# Tuning an antibody against a heavy-metal-associated domain

The target is a heavy-metal-associated domain-containing protein from *Candidatus* Scalindua sp., possibly just one domain of it. The site covers a helix, the loop and strand that follow it, and part of a second helix.

Target sequence: MLKQKNITVEITGMSCASCAQKIESAIGNAEGVSESIVNFATRKATVTGSVSAEEIHKIIEDLSYSVVKDEALAVSEESSSPS

Starting antibody Fv: VH: QVQLQESGPGLVKPSETLSLTCTVSGGSIFEGNNAWGWIRQPPGKGLEWIGSISQSGTTYYNPSLKSRVTISVDTSKNQFSLKMNSMTAADTAVYYCARGPGHYQSGGRPYPKDNIPYWGQGTLVTVSS VL: QSALTQPPSVSGAPGQRVAISCTGSSAIDIADMLIHWYQQLPRTAPKLLIYGDSRRASGVPDRFSGSQSGTSASLVITGLQPEDEADYFCQSLDFSLNALVFGTGTKVTVL

Co-folded model of the target and the binder:
């Protein structure tokens, strides 16, 4: 059986629900994606498939939105950054 | 690399049914999350999407054509087909088979993928008495 | 129901830049749509060039680029070459009809 990944990504820059639907569709169109859910209220994309997190990040960034770094890197950046 | 080839009659009489077949080579129509579709283009005019089918049998049809179109898959032959009833002169066109649009799930509902990366060569179908 | 409208033709000399617009009907804001672009050389099948507004399909040279700003999508060809003389179509999904729609098409002429 193909190995499926369940990847969650936090997105910044969404200003409306239609933005979430566009991102959801763009991710859903990618090769290897079987499920794509983008929740406007939580600002998270949940993606199932054989697609990499790197590809998902690129899709989001190509639409001019931003991705919060993965938790290990994001924790490092959050604690080292003057906020 | 996946390749697509249309086959079927080049001439259909008015009111009769068009039947076209697309043979897929270089890959299985069962593999991956793909859908298989038909697009047409009247000579010198634009492109019109007809419909698509997934390997599970989920179909999407152009609403303007839905009443007279059936798309099906023959898995044993690695083929998919178009039937279009009640042909008229307005249906004269080049007919393309294509891989895509596929489907993805969101909230338990299927949605079509909406780009079309692979096209057949096209076959001209003329509707004439 | 939405329609995607393109200029019927654009032209440029070799080496120049041409741009092709794709706009929705007055009832449809294309900012919510993913726009894909196809090149159709004479007597050939369409070929996917750009998908998801701006992403190049495999093997498409950098001189083709796509973008979208709120009211329209655009395909830009820089360094125009004679082999770019073709018809170009935008395409999207109409969510209300759950149907793929193509733009009206643009003939690019290389002078």
């Amino acid at each position: 059986m193909l190995k499926q990944k369940n990847i969650t990504v936090e997105i910044t820059g969404m200003s409306c629900a239609s933005c979430a639907q566009k991102i959801e569709s763009a991710i859903g169109n990618a090769e290897g994606v079987s499920e794509s859910i983008v929740n406007f209220a939580t600002r998270k994309a949940t993606v199932t498939g054989s697609v990499s997190a790197e590809e998902i990040h690129k899709i989001i960034e190509d639409l001019s939105y931003s991705v919060v770094k993965d938790e290990a890197l994001a924790v490092s950046e959050e604690s080292s950054s003057p906020s | 690399q996946v390749q697509l080839q249309e086959s079927g009659p080049g001439l259909v009489k008015p009111s009769e049914t068009l039947s076209l077949t697309c043979t897929v080579s270089g890959g299985s129509i069962f593999e991956g999350n793909n859908a298989w579709g038909w697009i047409r283009q009247p000579p010198g005019k634009g492109l019109e999407w007809i419909g698509s089918i997934s390997q599970s049998g989920t179909t999407y049809y152009n609403p303007s054509l839905k009443s007279r179109v059936t798309i099906s898959v023959d898995t044993s032959k690695n083929q998919f087909s178009l039937k279009m009833n009640s042909m008229t002169a307005a249906d004269t066109a080049v007919y393309y088979c294509a891989r895509g649009p596929g489907h993805y799930q969101s909230g338990g509902r299927p949605y079509p993928k909406d780009n079309i990366p692979y096209w057949g060569q096209g076959t001209l179908v003329t509707v004439s008495s | 129901q939405s329609a995607l409208t393109q200029p019927p033709s654009v032209s440029g000399a070799p080496g120049q830049r041409v741009a092709i617009s794709c706009t929705g009907s007055s009832a449809i804001d294309i900012a919510d749509m993913l726009i894909h672009w196809y090149q159709q050389l004479p007597r050939t099948a369409p070929k996917l060039l750009i998908y998801g507004d701006s992403r190049r399909a495999s093997g498409v040279p950098d001189r083709f680029s796509g973008s979208q700003s709120g009211t329209s999508a655009s395909l830009v060809i820089t360094g125009l070459q004679p082999e770019d003389e073709a018809d170009y179509f935008c395409q999207s999904l109409d969510f209300s009809l759950n149907a793929l729609v193509f733009g009206t098409g643009t003939k690019v002429t290389v002078l």

Numbering is sequential along each chain, rather than by an antibody scheme. Every structure and binding outcome here comes from computation, not experiment. Each trial mutates the reference, the best design so far, and is compared with it.

## CDR-H3 and the light-chain loops

Does the variant with heavy-chain Lys113→Asp, Asp114→Asn and Asn115→Asp and light-chain Arg55→Gly lose or gain predicted affinity? It loses a great deal. In the reference, Lys113 hydrogen-bonds to the backbone of target Ala30 and Val33, Asp114 bonds to target Asn29, Asn115 grazes that residue, and Arg55 forms salt bridges with target Glu55 and Asp62. The variant cannot be placed reliably. Removing positive charge may hurt, but no mutation is isolated.

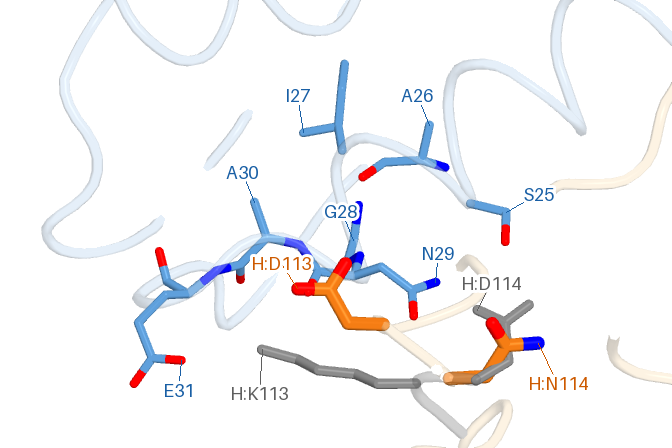
Heavy-chain Lys113→Asp and Asp114→Asn overlaid on the reference pose near target Asn29 and Ala30, with old side chains gray, new ones orange and target residues blue. Dashes in these pictures mark polar contacts in a single prediction; some don't hold up in repeat predictions, and the text doesn't count them.

Might heavy-chain Tyr104→Phe with light-chain Leu34→Thr, Ser54→Phe and Phe95→Trp be expected to bind more poorly? Yes, far more poorly. Tyr104 rests against target Gly28 and Ser36, and Leu34 against target Lys22, Ser25 and Ala26, while Ser54 and Phe95 are peripheral. Both close-fitting side chains change as the peripheral ones grow, and no dependable pose shows which matters.

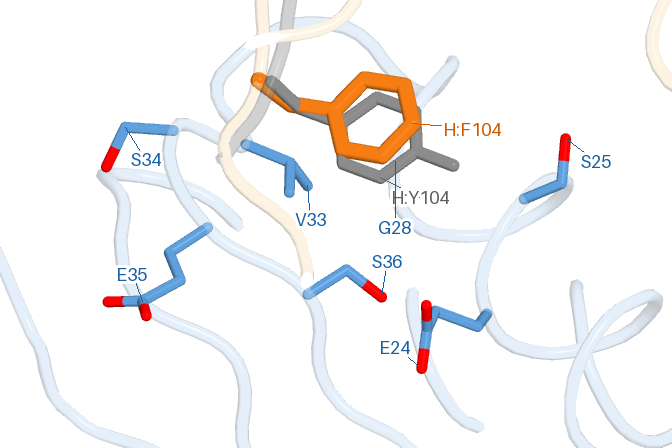
Heavy-chain Tyr104→Phe near target Gly28 and Ser36.

Do heavy-chain Asn33→Gly, Tyr104→His, Gly107→Ala and Asn115→Thr weaken or strengthen the modelled grip? They weaken it greatly. Of these positions, only Tyr104 makes substantial contact. Its smaller, more polar replacement is a suspect, but the variant's placement is uncertain and the blame cannot be divided.

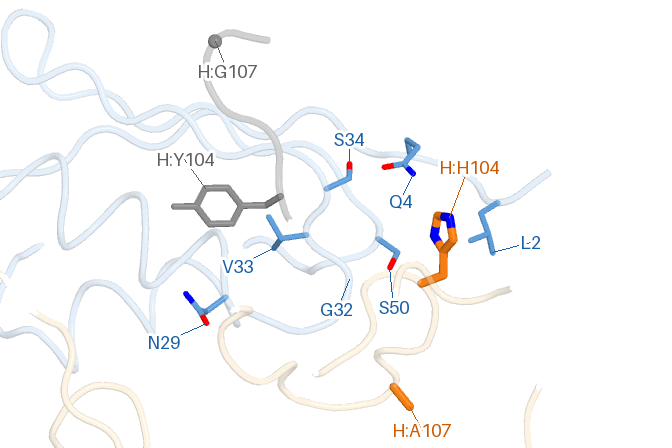
Heavy-chain Tyr104→His and Gly107→Ala overlaid on the reference pose, with target Asn29, Val33 and Ser34.

## The helical face

Is light-chain Arg55→Tyr predicted to lose or gain affinity? It loses affinity. This CDR-L2 arginine pairs with target Glu55 and Asp62, despite the like-charged target Lys58 nearby. Neutral tyrosine cannot make salt bridges, and the variant finds no convincing pose, suggesting that this patch favors a positive partner.

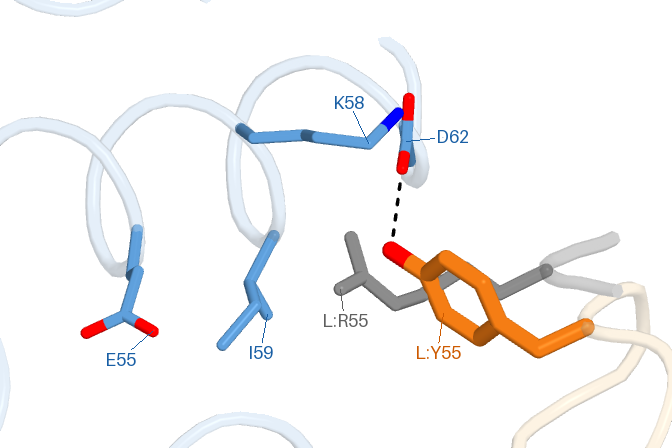
Light-chain Arg55→Tyr beside target Glu55, Lys58 and Asp62.

Should light-chain Leu34→Ala be expected to bind more poorly? Yes, poorer binding is expected. From CDR-L1, leucine covers target Lys22, Ser25 and Ala26. Alanine's methyl group is probably too short to fill that space, although no trustworthy pose confirms this.

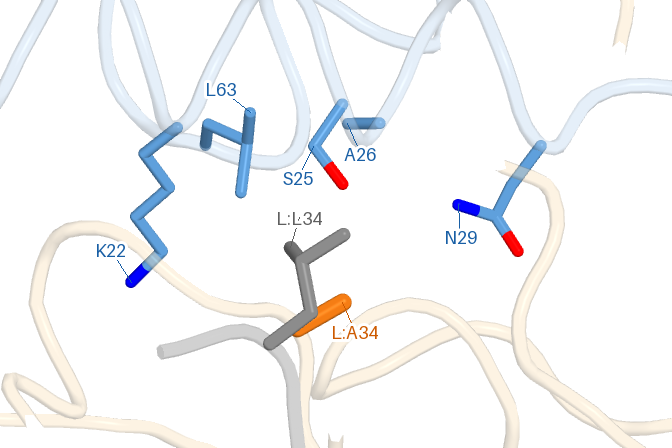
Light-chain Leu34→Ala overlaid on the reference pose near target Lys22, Ser25 and Ala26.

Would heavy-chain Gly107→Val and Lys113→Ser with light-chain Met33→Glu and Arg55→His loosen or tighten the predicted hold? They loosen it sharply. Gly107 and Met33 only skim the target, but Lys113 reaches its loop and Arg55 its acidic patch. Serine is short and histidine mostly uncharged, so either could contribute; the variant's contacts remain unresolved.

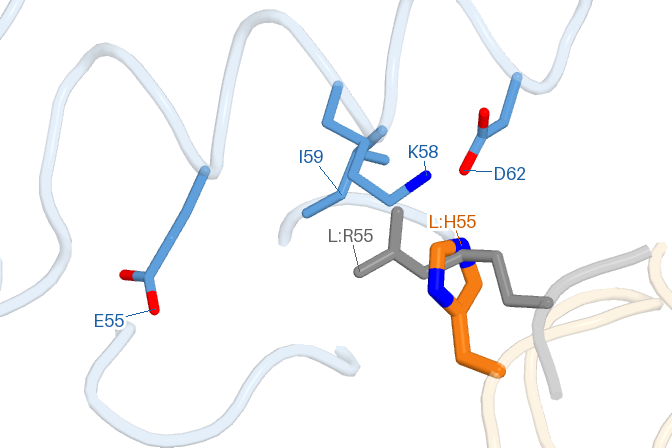
Light-chain Arg55→His near target Glu55 and Asp62.

## The strand edge and neighboring helix

Does heavy-chain Gly107→Tyr lose or gain computed affinity? Neither; it stays about level. Glycine only brushes target Glu35 and Ile37, whereas tyrosine lies against Ile37. There is evidently room for a ring, but the added contact brings no clear benefit, and the mutation is not kept.

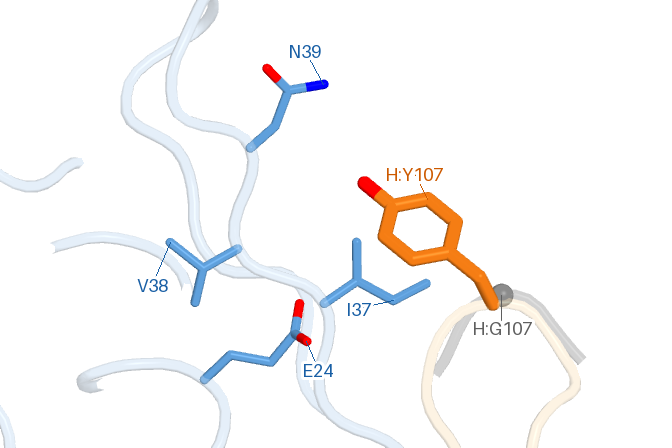
Heavy-chain Gly107→Tyr beside target Ile37 and Val38.

Might heavy-chain Ser106→Gly be predicted to bind less well? No, binding should be similar. Serine's hydrogen bonds to target Glu24 and the backbone of target Ser36 give way to faint contact, while light-chain Asp32 settles against target Ser18. Those bonds appear dispensable, perhaps because water can replace them. The reference retains serine.

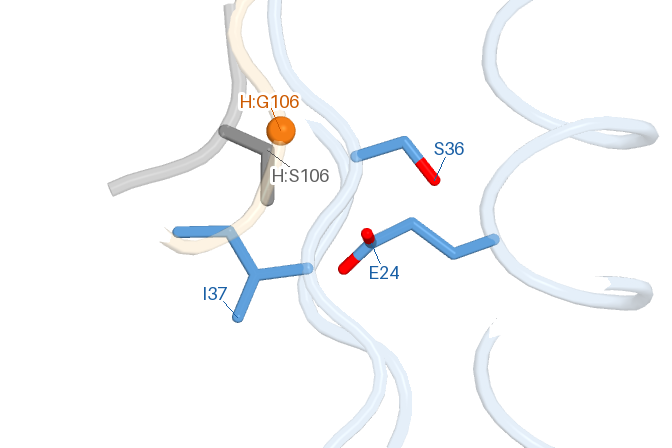
Heavy-chain Ser106→Gly near target Glu24, Ser36 and Ile37.

Do heavy-chain Ser106→Asn and Asn115→Thr with light-chain Arg55→Tyr and Phe95→Tyr weaken or strengthen the computed grip? They weaken it severely, leaving no reliable pose. Arg55→Tyr, which removes the charge facing target Glu55 and Asp62, was already unfavorable alone. The larger drop suggests a further cost among the other mutations, without identifying it.

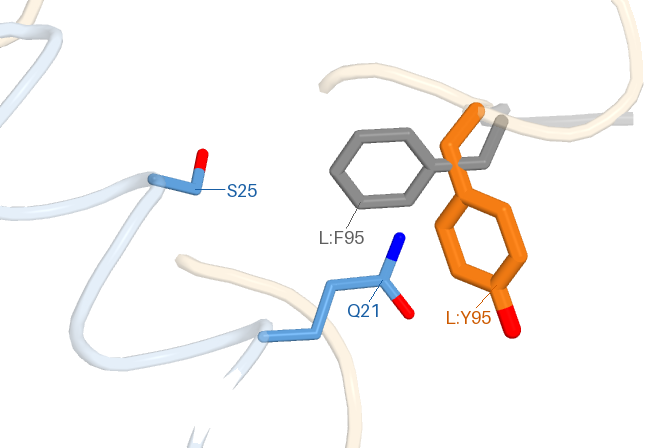
Light-chain Phe95→Tyr overlaid on the reference pose near target Gln21 and Ser25.

With heavy-chain Tyr104→Lys and Gly107→Ala and light-chain Met33→Ile and Leu34→Ile, does predicted affinity fall or rise? It falls. A flexible, charged chain replaces the ring over target Gly28, and isoleucine branches closer to the backbone than the leucine over target Ala26. Either could spoil the fit, but the complex is too uncertain to tell.

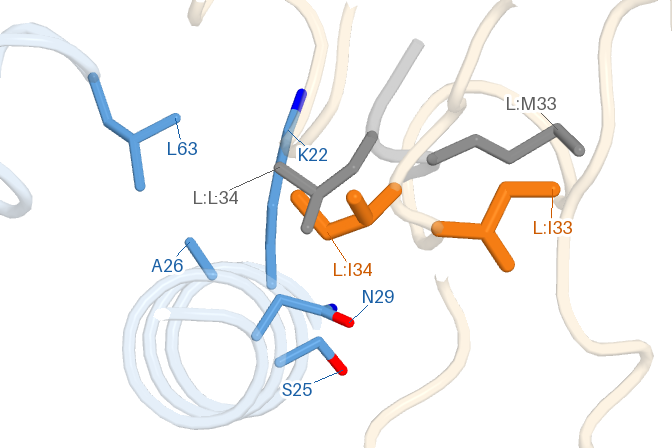
Light-chain Leu34→Ile and Met33→Ile near target Lys22, Ser25 and Ala26.

## CDR-H3 at the end of the helix

Is heavy-chain Asp114→Ser expected to bind more poorly? No, it should bind better, and it becomes the reference. Serine preserves the hydrogen bonding to target Asn29, including that from its own backbone. Light-chain Leu34 now also reaches Asn29, and light-chain Ser54 bonds to the backbone of target Asp62, while light-chain Asp32 loses its bond to target Ser18. A small, neutral side chain may let the antibody seat more comfortably.

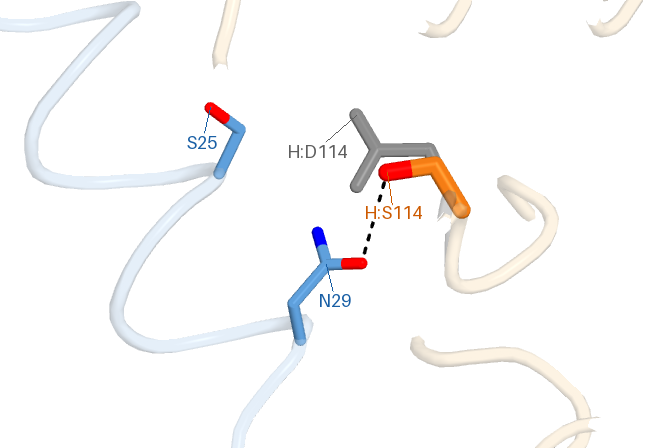
Heavy-chain Asp114→Ser beside target Ser25 and Asn29.

Does heavy-chain Tyr104→Phe, on its own, weaken or strengthen the modelled grip? It weakens it. Both rings lie against target Gly28, where the lack of a side chain leaves room for a flat group. The hydroxyl seems to matter, although the contacts do not show why.

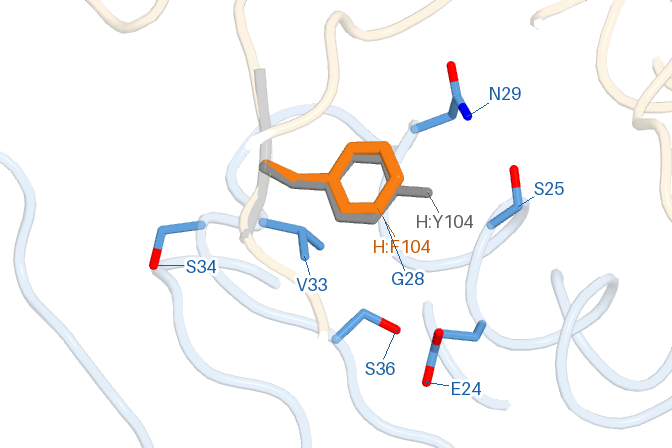
Heavy-chain Tyr104→Phe near target Glu24, Gly28 and Ser36.

Does heavy-chain Pro101→Asn lose or gain predicted affinity? It gains a great deal and is carried forward. Neither residue makes steady contact with the target, and heavy-chain Lys113 even loses its packing against target Gly28, so contacts do not explain the gain. Proline restricts the backbone, and replacing it may let CDR-H3 adopt a more suitable shape.

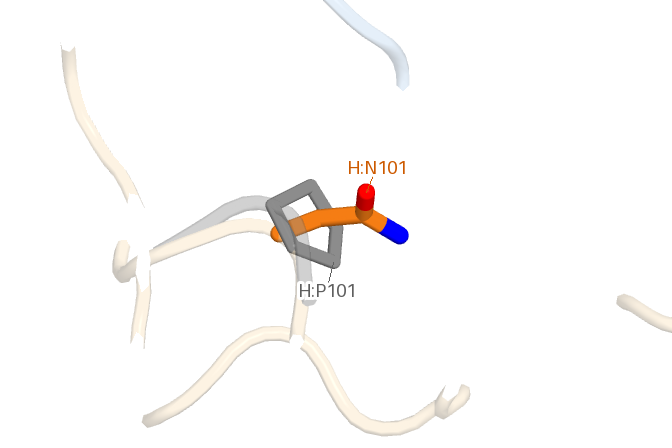
Heavy-chain Pro101→Asn, with no target residue near enough to be drawn.

## The strand backbone and the start of the helix

Might heavy-chain Gln55→Ser, Gln105→Lys and Asn115→Met with light-chain Ile30→Val be expected to bind worse? No, binding should be similar, and the reference stands. Lys105 keeps the backbone-to-backbone hydrogen bonds with target Ser34 and Ser36, though not glutamine's contact with target Glu35. Such bonds can survive a change of side chain. The other positions touch the target lightly or not at all.

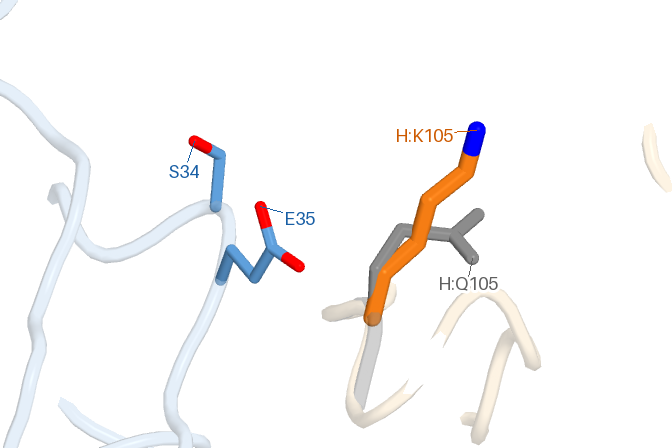
Heavy-chain Gln105→Lys beside target Ser34 and Glu35.

Would heavy-chain Phe30→Ser and Gln105→Gly with light-chain Asp32→Lys and Phe95→Tyr loosen or tighten the predicted hold? They loosen it greatly, and no credible pose emerges. In the reference, Asp32 meets target Ser18 and Gln21, and Phe95 meets target Gln21 and Ser25. Glycine might unsettle the strand pairing, or Phe30, which has no steady target contact, might support the antibody's loops; neither idea is tested separately.

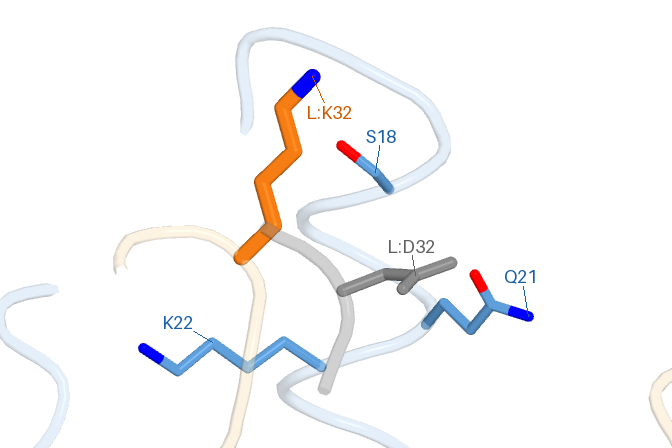
Light-chain Asp32→Lys near target Ser18, Gln21 and Lys22.

Do heavy-chain His103→Leu, Ser106→Lys and Lys113→His with light-chain Asp53→Leu cost or add computed affinity? They cost a great deal. Leucine cannot reproduce Asp53's salt bridge with target Lys22, histidine lacks Lys113's reach toward the target loop, and lysine may crowd Ser106's spot by target Glu24. Without a dependable pose, these remain possibilities.

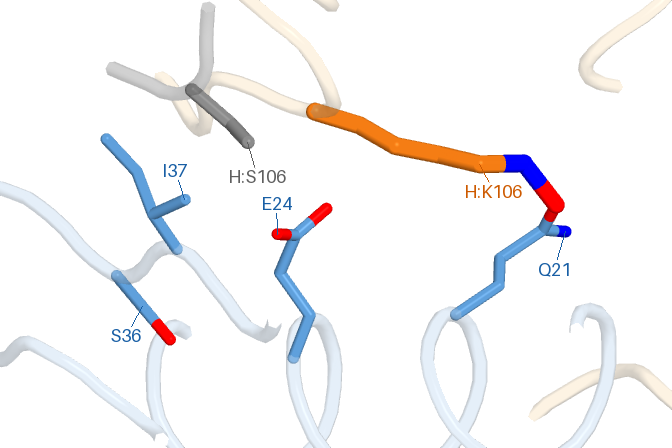
Heavy-chain Ser106→Lys near target Glu24 and Ser36.

Is poorer binding predicted for heavy-chain Gln105→Arg? No, it should be much the same, and glutamine stays. Like lysine, arginine preserves the backbone pairing with target Ser34 and Ser36 but gives up the contact with target Glu35. A nearby opposite charge does not guarantee a salt bridge.

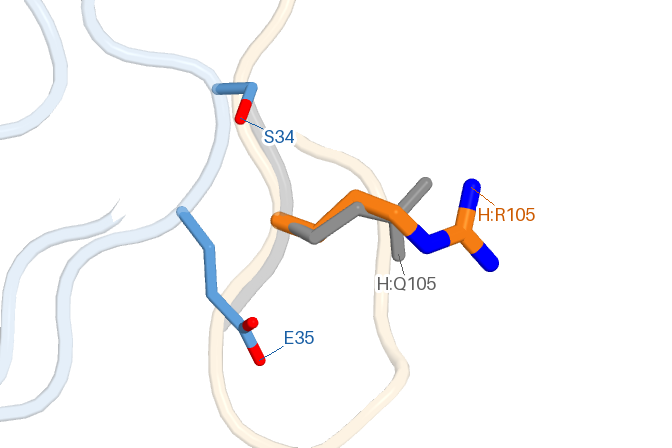
Heavy-chain Gln105→Arg beside target Ser34 and Glu35.

Do heavy-chain Gly107→Tyr and Asn115→Arg with light-chain Asp32→Lys and Phe95→Tyr weaken or strengthen the modelled grip? They strengthen it, and all are kept. Tyr107 lies against target Ile37 and hydrogen-bonds to the backbone of target Val38. Tyr95 retains contact with target Gln21 and adds a hydrogen bond to target Ser25. Lys32 sits against target Ser18 and Gln21 as aspartate did, and Arg115 grazes target Asn29 and Glu31.

The new hydrogen bonds may help, but credit belongs to the set: Gly107→Tyr alone made little difference on an earlier reference. Both light-chain mutations also appeared with heavy-chain Phe30→Ser and Gln105→Gly, so that large drop probably depended on those partners.

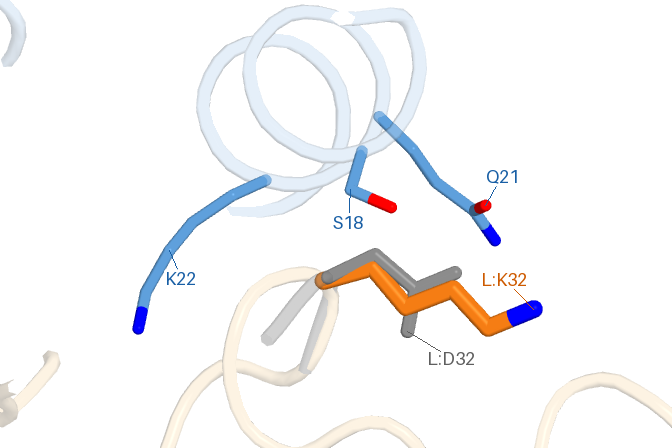
Light-chain Asp32→Lys beside target Ser18, Gln21 and Lys22.

## The whole interface

The best design carries heavy-chain Pro101→Asn, Gly107→Tyr, Asp114→Ser and Asn115→Arg, plus light-chain Asp32→Lys and Phe95→Tyr. Its interface is confidently modelled, and it is predicted to bind far better than the starting antibody.

Final sequence: VH: QVQLQESGPGLVKPSETLSLTCTVSGGSIFEGNNAWGWIRQPPGKGLEWIGSISQSGTTYYNPSLKSRVTISVDTSKNQFSLKMNSMTAADTAVYYCARGNGHYQSYGRPYPKSRIPYWGQGTLVTVSS VL: QSALTQPPSVSGAPGQRVAISCTGSSAIDIAKMLIHWYQQLPRTAPKLLIYGDSRRASGVPDRFSGSQSGTSASLVITGLQPEDEADYFCQSLDYSLNALVFGTGTKVTVL

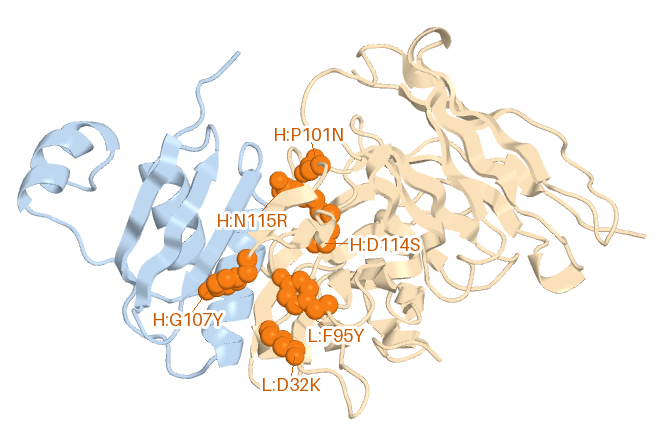
The final complex, with the target pale blue, the antibody pale orange and side chains that differ from the start as orange spheres.

On the heavy chain, the predictions favor tyrosine at 104 over target Gly28, small, neutral serine at 114 beside target Asn29, and asparagine rather than proline at 101. Position 105 pairs with the target strand through its backbone and accepts glutamine, lysine or arginine, while 106 accepts serine or glycine.

On the light chain, they favor leucine's nonpolar bulk at 34 against target Ser25, Ala26 and Asn29, and arginine at 55 facing target Glu55 and Asp62. Tyrosines at heavy-chain 107 and light-chain 95 offer both packing and hydrogen bonding, though their benefit appears only in combination. Heavy-chain Lys113 at the target loop and light-chain Asp53 at target Lys22 look worth preserving, but neither was changed alone.

The predictions argue against shrinking light-chain Leu34, neutralizing light-chain Arg55, removing the hydroxyl of heavy-chain Tyr104, or replacing several close-fitting side chains at once.